The target is a BspA family leucine-rich repeat surface protein from Prevotellaceae, or possibly one domain of it. Its site consists mostly of loops and runs from a tyrosine-rich patch to a cluster of acidic and basic side chains.

Target sequence: CSALTKLDVTNFDTRNVTNIGYMFYCCSALTKLDLTNFDTRNVTDMSGMFVGCSALTMLDVTNFDTRNVTDMKLMFYGCSSLTELDLRSFDTSNVIYMDLMFVNCSSLTELDLTNFDTKNVTGMYGMFINCSSLTELDLTSFDTRNVSKMDEMFRNCSSLTELDLTSFDTRNVTEIDDMFSGCSSLTTLHCNDERIRQAYKMSGR

The starting binder is a 114-residue nanobody (VHH): QVQLVESGGGLVQAEGSLRLSCLVSGDTSNMIAIGWYRQAPGKQREFVARIVLYGLISYADSVRGRFTISKDNSKKTLYLQMGSLQPEDTAVYYCRLEENRGYWGQGTQVTVSS

Modelled complex:
Amino acid sequence: CSALTKLDVTNFDTRNVTNIGYMFYCCSALTKLDLTNFDTRNVTDMSGMFVGCSALTMLDVTNFDTRNVTDMKLMFYGCSSLTELDLRSFDTSNVIYMDLMFVNCSSLTELDLTNFDTKNVTGMYGMFINCSSLTELDLTSFDTRNVSKMDEMFRNCSSLTELDLTSFDTRNVTEIDDMFSGCSSLTTLHCNDERIRQAYKMSGR
Amino acid sequence: QVQLVESGGGLVQAEGSLRLSCLVSGDTSNMIAIGWYRQAPGKQREFVARIVLYGLISYADSVRGRFTISKDNSKKTLYLQMGSLQPEDTAVYYCRLEENRGYWGQGTQVTVSS
Repeated sequence: CSALTKLDVTNFDTRNVTNIGYMFYCCSALTKLDLTNFDTRNVTDMSGMFVGCSALTMLDVTNFDTRNVTDMKLMFYGCSSLTELDLRSFDTSNVIYMDLMFVNCSSLTELDLTNFDTKNVTGMYGMFINCSSLTELDLTSFDTRNVSKMDEMFRNCSSLTELDLTSFDTRNVTEIDDMFSGCSSLTTLHCNDERIRQAYKMSGR
Repeated sequence: QVQLVESGGGLVQAEGSLRLSCLVSGDTSNMIAIGWYRQAPGKQREFVARIVLYGLISYADSVRGRFTISKDNSKKTLYLQMGSLQPEDTAVYYCRLEENRGYWGQGTQVTVSS
């Protein structure tokens, strides 16, 4: 899909589709994508849906029904030209995997995830790698009690100055390495969890 | 069940090169990423390089321009070509394959002498 500058999906019938993972993989020349006719009510797998859509400056997914989605790994990996992304319509209550979800979303200056329900999430590996233009990120609504992977979660979030992780709990975490590597502006961390505090102290950021 | 076996480590002089291999076996139909990590004595394990499914590549800043990650799907092998090696590259290098769970190899030692 790397040479396409336009893709017309208006007649694409998704009503019976459960898996749309990697549907627009490496559509790196697309600058626009109209998804208003997508019916995602039966979708369970959105993993990698927009991997490598590096020329998109806008992406409207507000019509997506995500209530049945369990897998959002890599969903926006490499969407490096998006300056905004509105996910307030997402129902994430059944999501299990968010690994690598926003890697290289390097033009986003804000990202509102306060509506995310993460109680069933087990994977947050590398979730925000190279979100280098975010100046703040409100994760106070996150429930991490079931999370097993947090490694690299904030690697190279180089514009964040403060992060409140008081809601974070590492009771089930087995992977936590390199959580803050490259967070060169992060001078204030609010966190009571000792493993996260140790990762912050050891990071050399 | 996925298994990862690294090879190609060893002792090399500064400015030298090595190529690491990671042989992948088992069912990889759900793989989303594969890459290299390293752990120096007394330090946290750190990311080195990664290929996301369908070919997107990322490098740690400390190795960009010196290391090249590649894979050969027909041989089910991931490679890390390491050039211009320095003593600070000394570490155990691990292959990691990511799907719904992460898989790690046992690691291969790279030692760069001054």

Numbering is sequential along each chain, with no antibody scheme. All structures and binding effects here are computed, not measured. Each variant is built on and compared with the incumbent, the best design so far.

Serine in place of Arg50, in CDR2, is flagged for a large predicted affinity loss. The arginine hydrogen-bonds to target Tyr125 and forms a salt bridge with Glu152. Serine is probably too short for either, though the variant cannot be placed reliably.

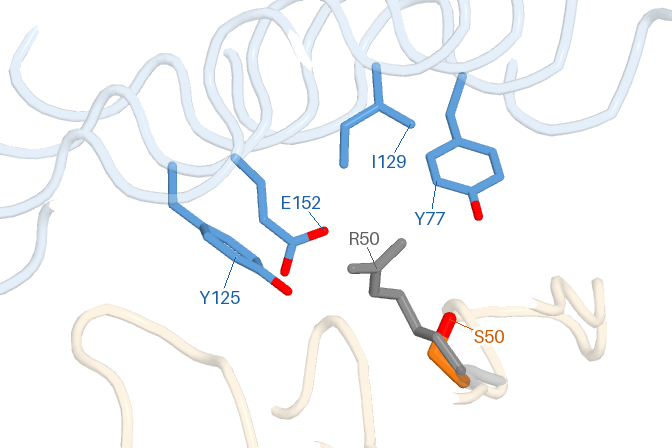
Serine (orange) in place of Arg50 (gray), overlaid on the earlier pose, with target Tyr125 and Glu152 in blue. These views use one predicted model apiece and draw its polar contacts as dashes; the description keeps to bonds found in a majority of the models.

Tyrosine in place of Arg50 greatly weakens predicted binding. The binding geometry is again uncertain, but the loss with both a small and a large neutral residue suggests that bulk cannot replace the charge that pairs with target Glu152.

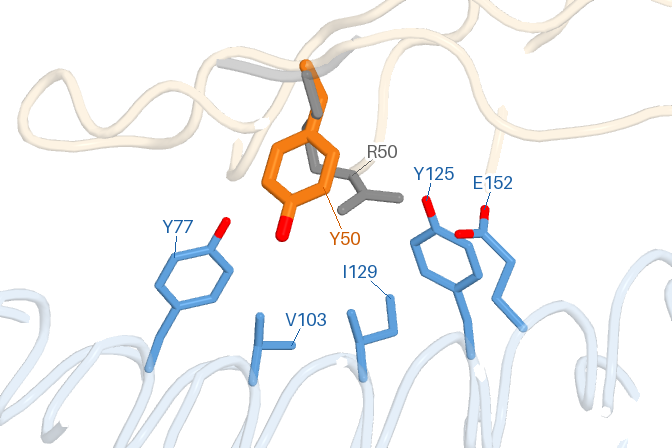
Tyrosine in place of Arg50, overlaid on the earlier pose, with target Tyr125 and Glu152.

Relative to the incumbent, tyrosine in place of Glu98, in CDR3, makes the modelled interaction neither stronger nor weaker. It gives up a salt bridge to target Lys149, but removes a like charge near Asp99 and hydrogen-bonds to Asp151. These changes may cancel, and the binder keeps Glu98.

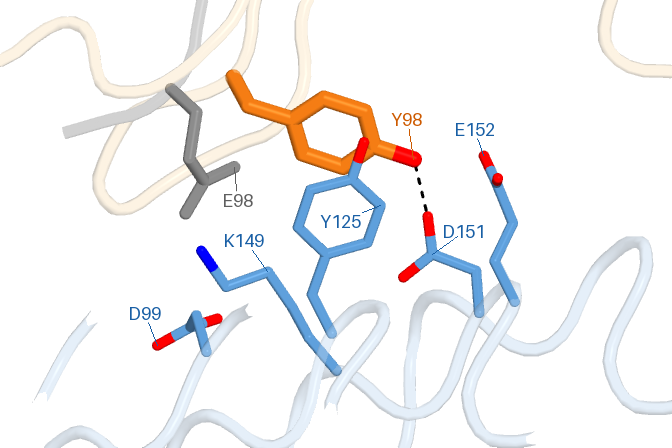
Tyrosine in place of Glu98, with target Asp99, Lys149 and Asp151.

Swap in phenylalanine for Tyr54 and glutamine for Leu56, both in CDR2, and the nanobody ends up a weaker predicted binder. Tyr54 lies against target Tyr22 and Tyr25, and Leu56 against target Cys26, Val51 and Tyr77. Polar glutamine may suit that greasy patch poorly, but there is no dependable structure and neither substitution is isolated.

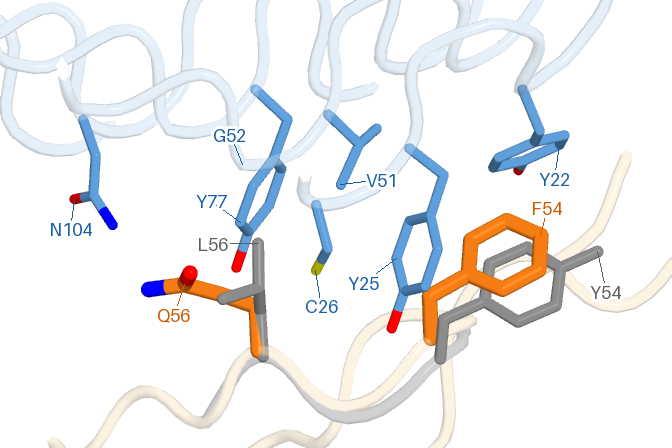
Phenylalanine and glutamine in place of Tyr54 and Leu56, overlaid on the earlier pose, with target Tyr22, Tyr25 and Tyr77.

Predicted binding with aspartate in place of Ser58, in CDR2, is better than the incumbent's. A hydrogen bond to target Tyr77 gives way to a salt bridge with Arg155. That target arginine sits close to binder Arg50, so the acid may also ease their repulsion. This variant becomes the incumbent.

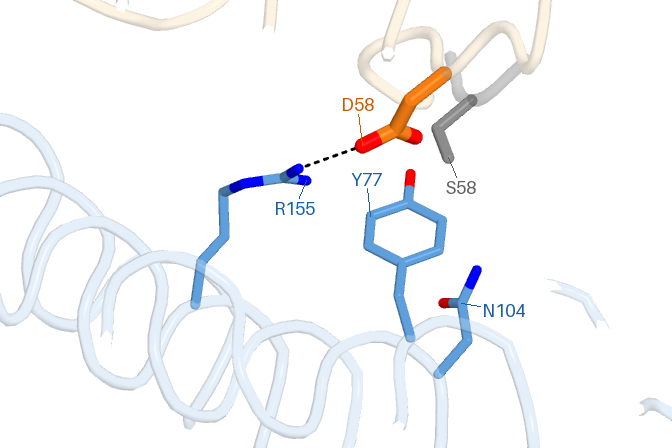
Aspartate in place of Ser58, with target Tyr77 and Arg155.

Isoleucine in place of Leu53, with phenylalanine in place of Tyr54, is flagged for a predicted affinity gain. Both CDR2 residues still touch target Tyr22, and the ring still meets Tyr25, although their backbone hydrogen bonds to Tyr25 disappear. The contacts do not explain the gain, and neither substitution can be credited alone. Both are carried forward.

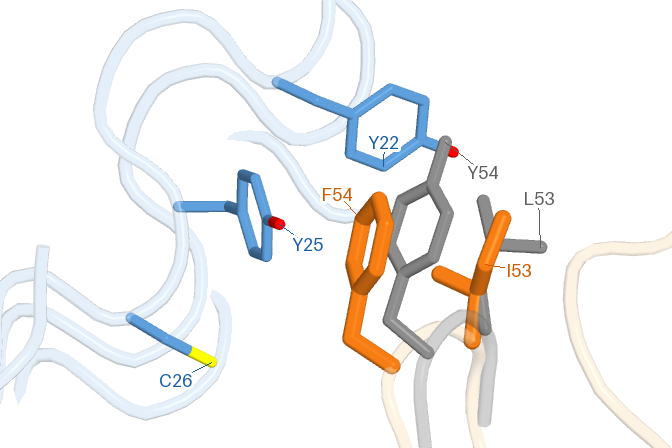
Isoleucine and phenylalanine in place of Leu53 and Tyr54, with target Tyr22 and Tyr25.

Leucine in place of Arg50, with phenylalanine in place of Leu56, sharply weakens computed binding. No trustworthy placement emerges. Leucine cannot bond to target Tyr125 or Glu152, which fits the earlier losses at binder position 50, though a larger ring beside target Cys26 and Tyr77 could contribute.

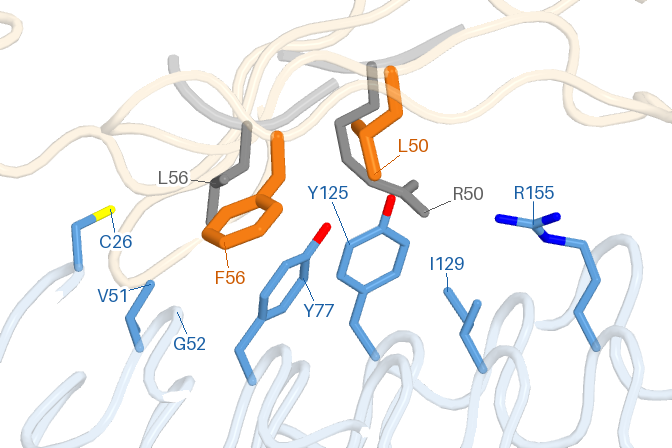
Leucine and phenylalanine in place of Arg50 and Leu56, with target Cys26, Tyr77 and Tyr125.

Relative to the incumbent, aspartate in place of Val52, in CDR2, makes the predicted interaction much weaker. Nonpolar contact with target Tyr77 becomes hydrogen bonding to Tyr77 and Asn104, while binder Tyr37, Arg45 and Arg96 lose packing. The new bonds probably do not repay the cost of stripping water from a charge.

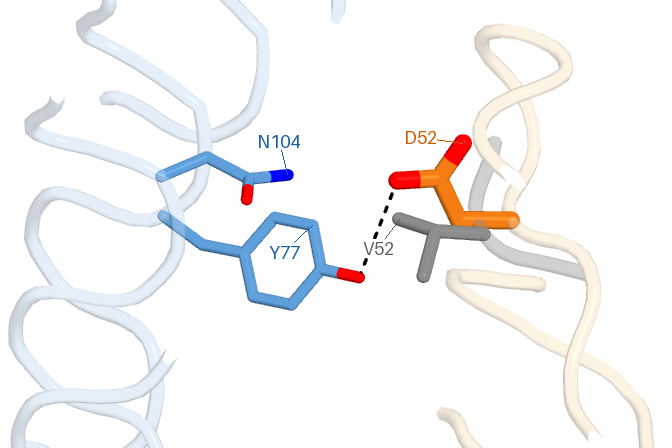
Aspartate in place of Val52, with the old binder overlaid on the new pose, beside target Tyr77 and Asn104.

Swap in tryptophan for Phe54 and aspartate for Asn100, in CDR3, and expected binding ends up weaker. Tryptophan keeps the contacts with target Tyr22 and Tyr25 and adds a backbone hydrogen bond. Aspartate stays against target Tyr97 but loses asparagine's hydrogen bonds to Lys73 and Lys149, a plausible cause that this pairing cannot isolate.

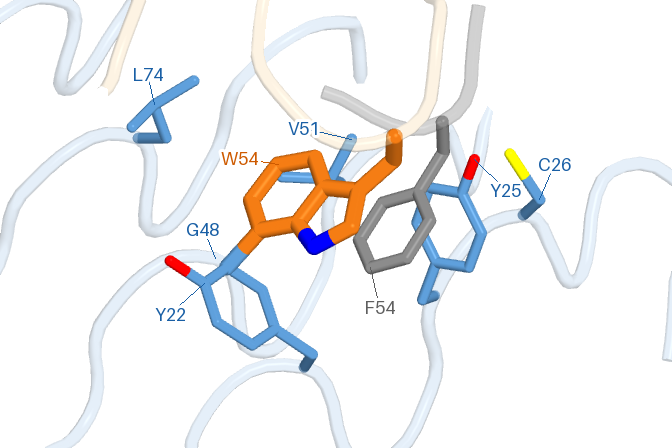
Tryptophan in place of Phe54, with target Tyr22 and Tyr25.

Modelled binding with glutamate in place of Asp58 and glutamine in place of Arg96, in CDR3, is far worse than the incumbent's. Glutamate retains the bridge to target Arg155 and adds a hydrogen bond to Asn130. Glutamine only grazes target Asp151 and Glu175, where arginine forms salt bridges. Their loss is the likelier cause, though neither substitution is tested alone.

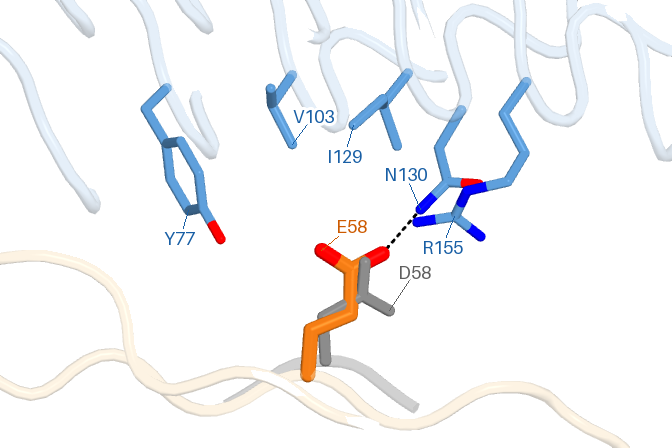
Glutamate in place of Asp58, with target Asn130 and Arg155.

Tryptophan in place of Val52, with tyrosine in place of Gly102 in CDR3, is flagged for a large predicted affinity loss. Tryptophan reaches target Leu100 and Tyr125, and tyrosine meets Lys149, Asp151 and Glu175. However, binder Ile32 and Tyr37 lose contacts, suggesting that the added bulk disturbs the surrounding fit.

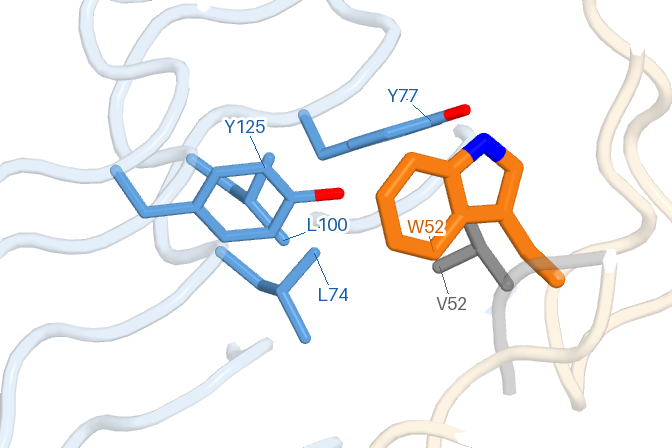
Tryptophan in place of Val52, with target Tyr77, Leu100 and Tyr125.

Arginine in place of Glu98 greatly weakens predicted binding. It gains a salt bridge to target Asp151 but turns attraction to Lys149 into repulsion. Since neutral tyrosine is tolerated here in the starting design, the positive charge probably matters more than the missing acid.

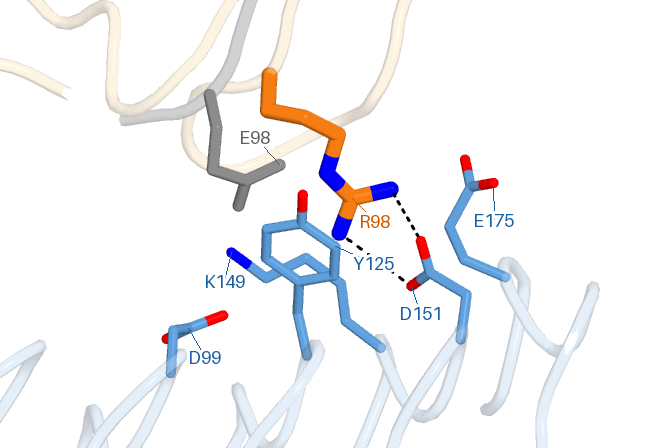
Arginine in place of Glu98, with target Lys149 and Asp151.

Relative to the incumbent, leucine in place of Arg50 and isoleucine in place of Phe54 make the computed interaction far weaker. The complex is too uncertain to read contacts from. Losing arginine's bonds could suffice, so the effect of removing the ring beside target Tyr22 and Tyr25 remains unknown.

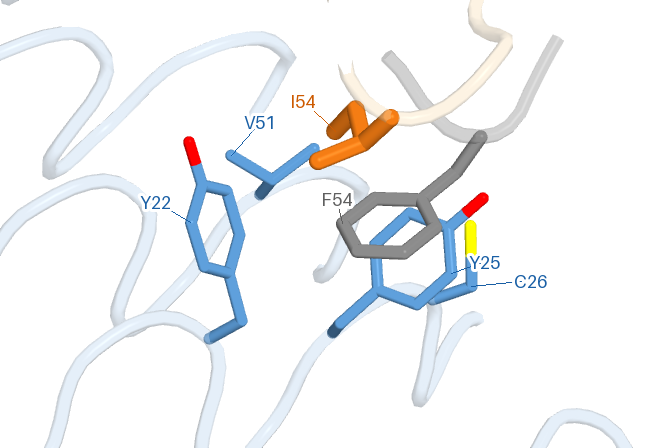
Isoleucine in place of Phe54, with target Tyr22 and Tyr25.

Swap in methionine for Asn100 and the nanobody ends up a much weaker predicted binder. Contact with target Tyr97 survives, but the hydrogen bond to Lys73 and the backbone hydrogen bond with Lys149 go. Nonpolar contact alone seems insufficient here.

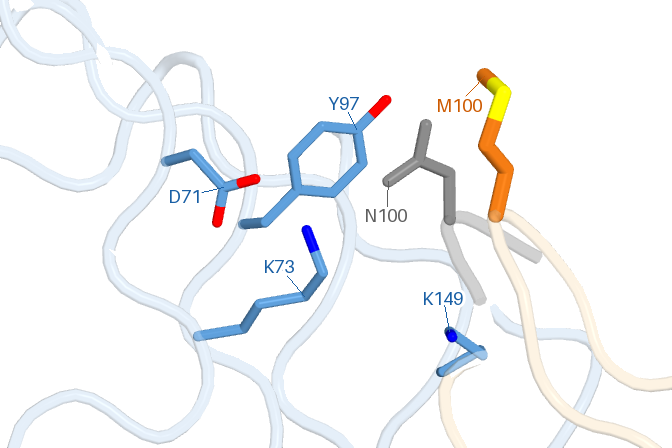
Methionine in place of Asn100, with target Lys73, Tyr97 and Lys149.

Expected binding with asparagine in place of Arg101, in CDR3, is on par with the incumbent's. Either residue only brushes target Lys149, so little appears to be at stake. The binder keeps Arg101.

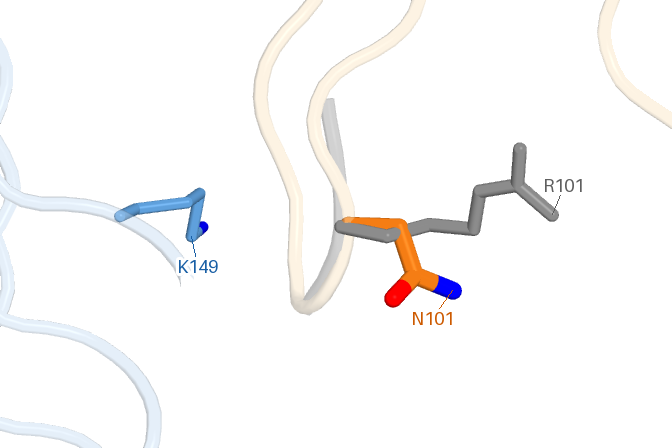
Asparagine in place of Arg101, with target Lys149.

Tyrosine in place of Asn100 is flagged for a predicted affinity loss. The ring rests against target Tyr97 but, like aspartate and methionine, lacks the bonds to Lys73 and Lys149. This shared loss points to a need for the small amide.

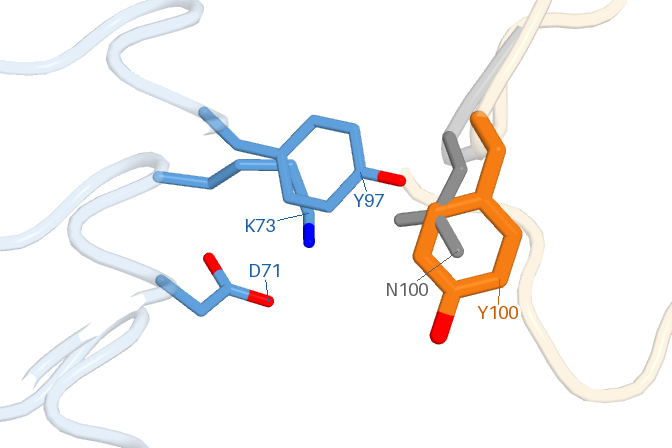
Tyrosine in place of Asn100, with target Lys73 and Tyr97.

Serine in place of Gly102 strengthens modelled binding. Like glycine, it hardly meets target Lys149. Elsewhere, binder Gln44 gains contact with target Asp177, and binder Arg96 loses its bridge to target Glu175. The contacts offer no clear explanation, although replacing glycine may stiffen the loop. This variant becomes the incumbent.

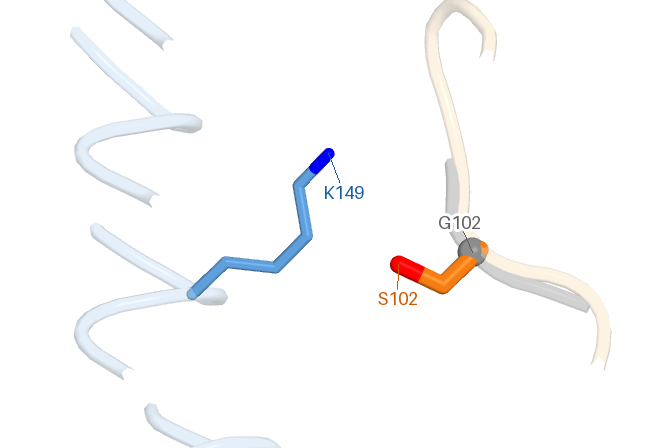
Serine in place of Gly102, with target Lys149.

Relative to the incumbent, aspartate in place of Ser102 makes the predicted interaction far weaker. It forms a salt bridge with target Lys149 but also approaches Asp151 and Glu175, whose repulsion may outweigh it. Binder Gln44 also loses its contact with target Asp177.

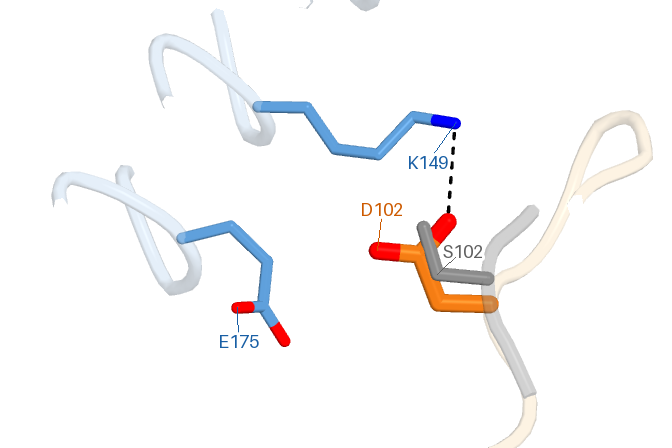
Aspartate in place of Ser102, with target Lys149 and Glu175.

The best design overall carries Ile53, Phe54, Asp58 and Ser102. It is predicted to bind far better than the start, with a confidently modelled interface.

Final sequence: QVQLVESGGGLVQAEGSLRLSCLVSGDTSNMIAIGWYRQAPGKQREFVARIVIFGLIDYADSVRGRFTISKDNSKKTLYLQMGSLQPEDTAVYYCRLEENRSYWGQGTQVTVSS

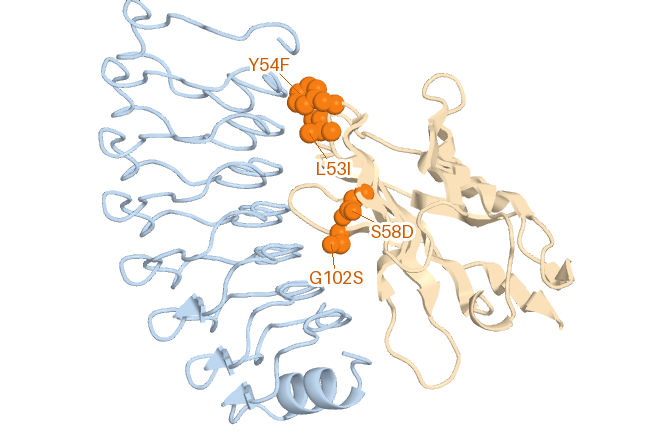
The final complex, with the target pale blue, the binder pale orange and side chains that differ from the start as orange spheres.

The predictions favor a binder that matches the target's charges locally. Binder Arg50 faces target Tyr125 and Glu152, and every variant lacking it fares far worse. An aspartate at binder position 58 suits target Arg155, and asparagine at 100 suits target Lys73 and Lys149. Binder Arg96, opposite target Asp151, also appears worth keeping. The framework's Tyr37, Gln44, Arg45, Phe47 and Trp104 contact the charged end of the site, but are untested.

Against the tyrosine-rich patch, the favored binder residues are nonpolar: Val52, Ile53, Phe54 and Leu56, though the evidence comes mostly from paired substitutions. Position 102 does best with small, neutral serine, while 98 tolerates tyrosine and 101 asparagine. The predictions disfavor an acid at 52 or 102, a positive charge at 98, and large rings at 52 and 102 together, even though each of these makes new contacts.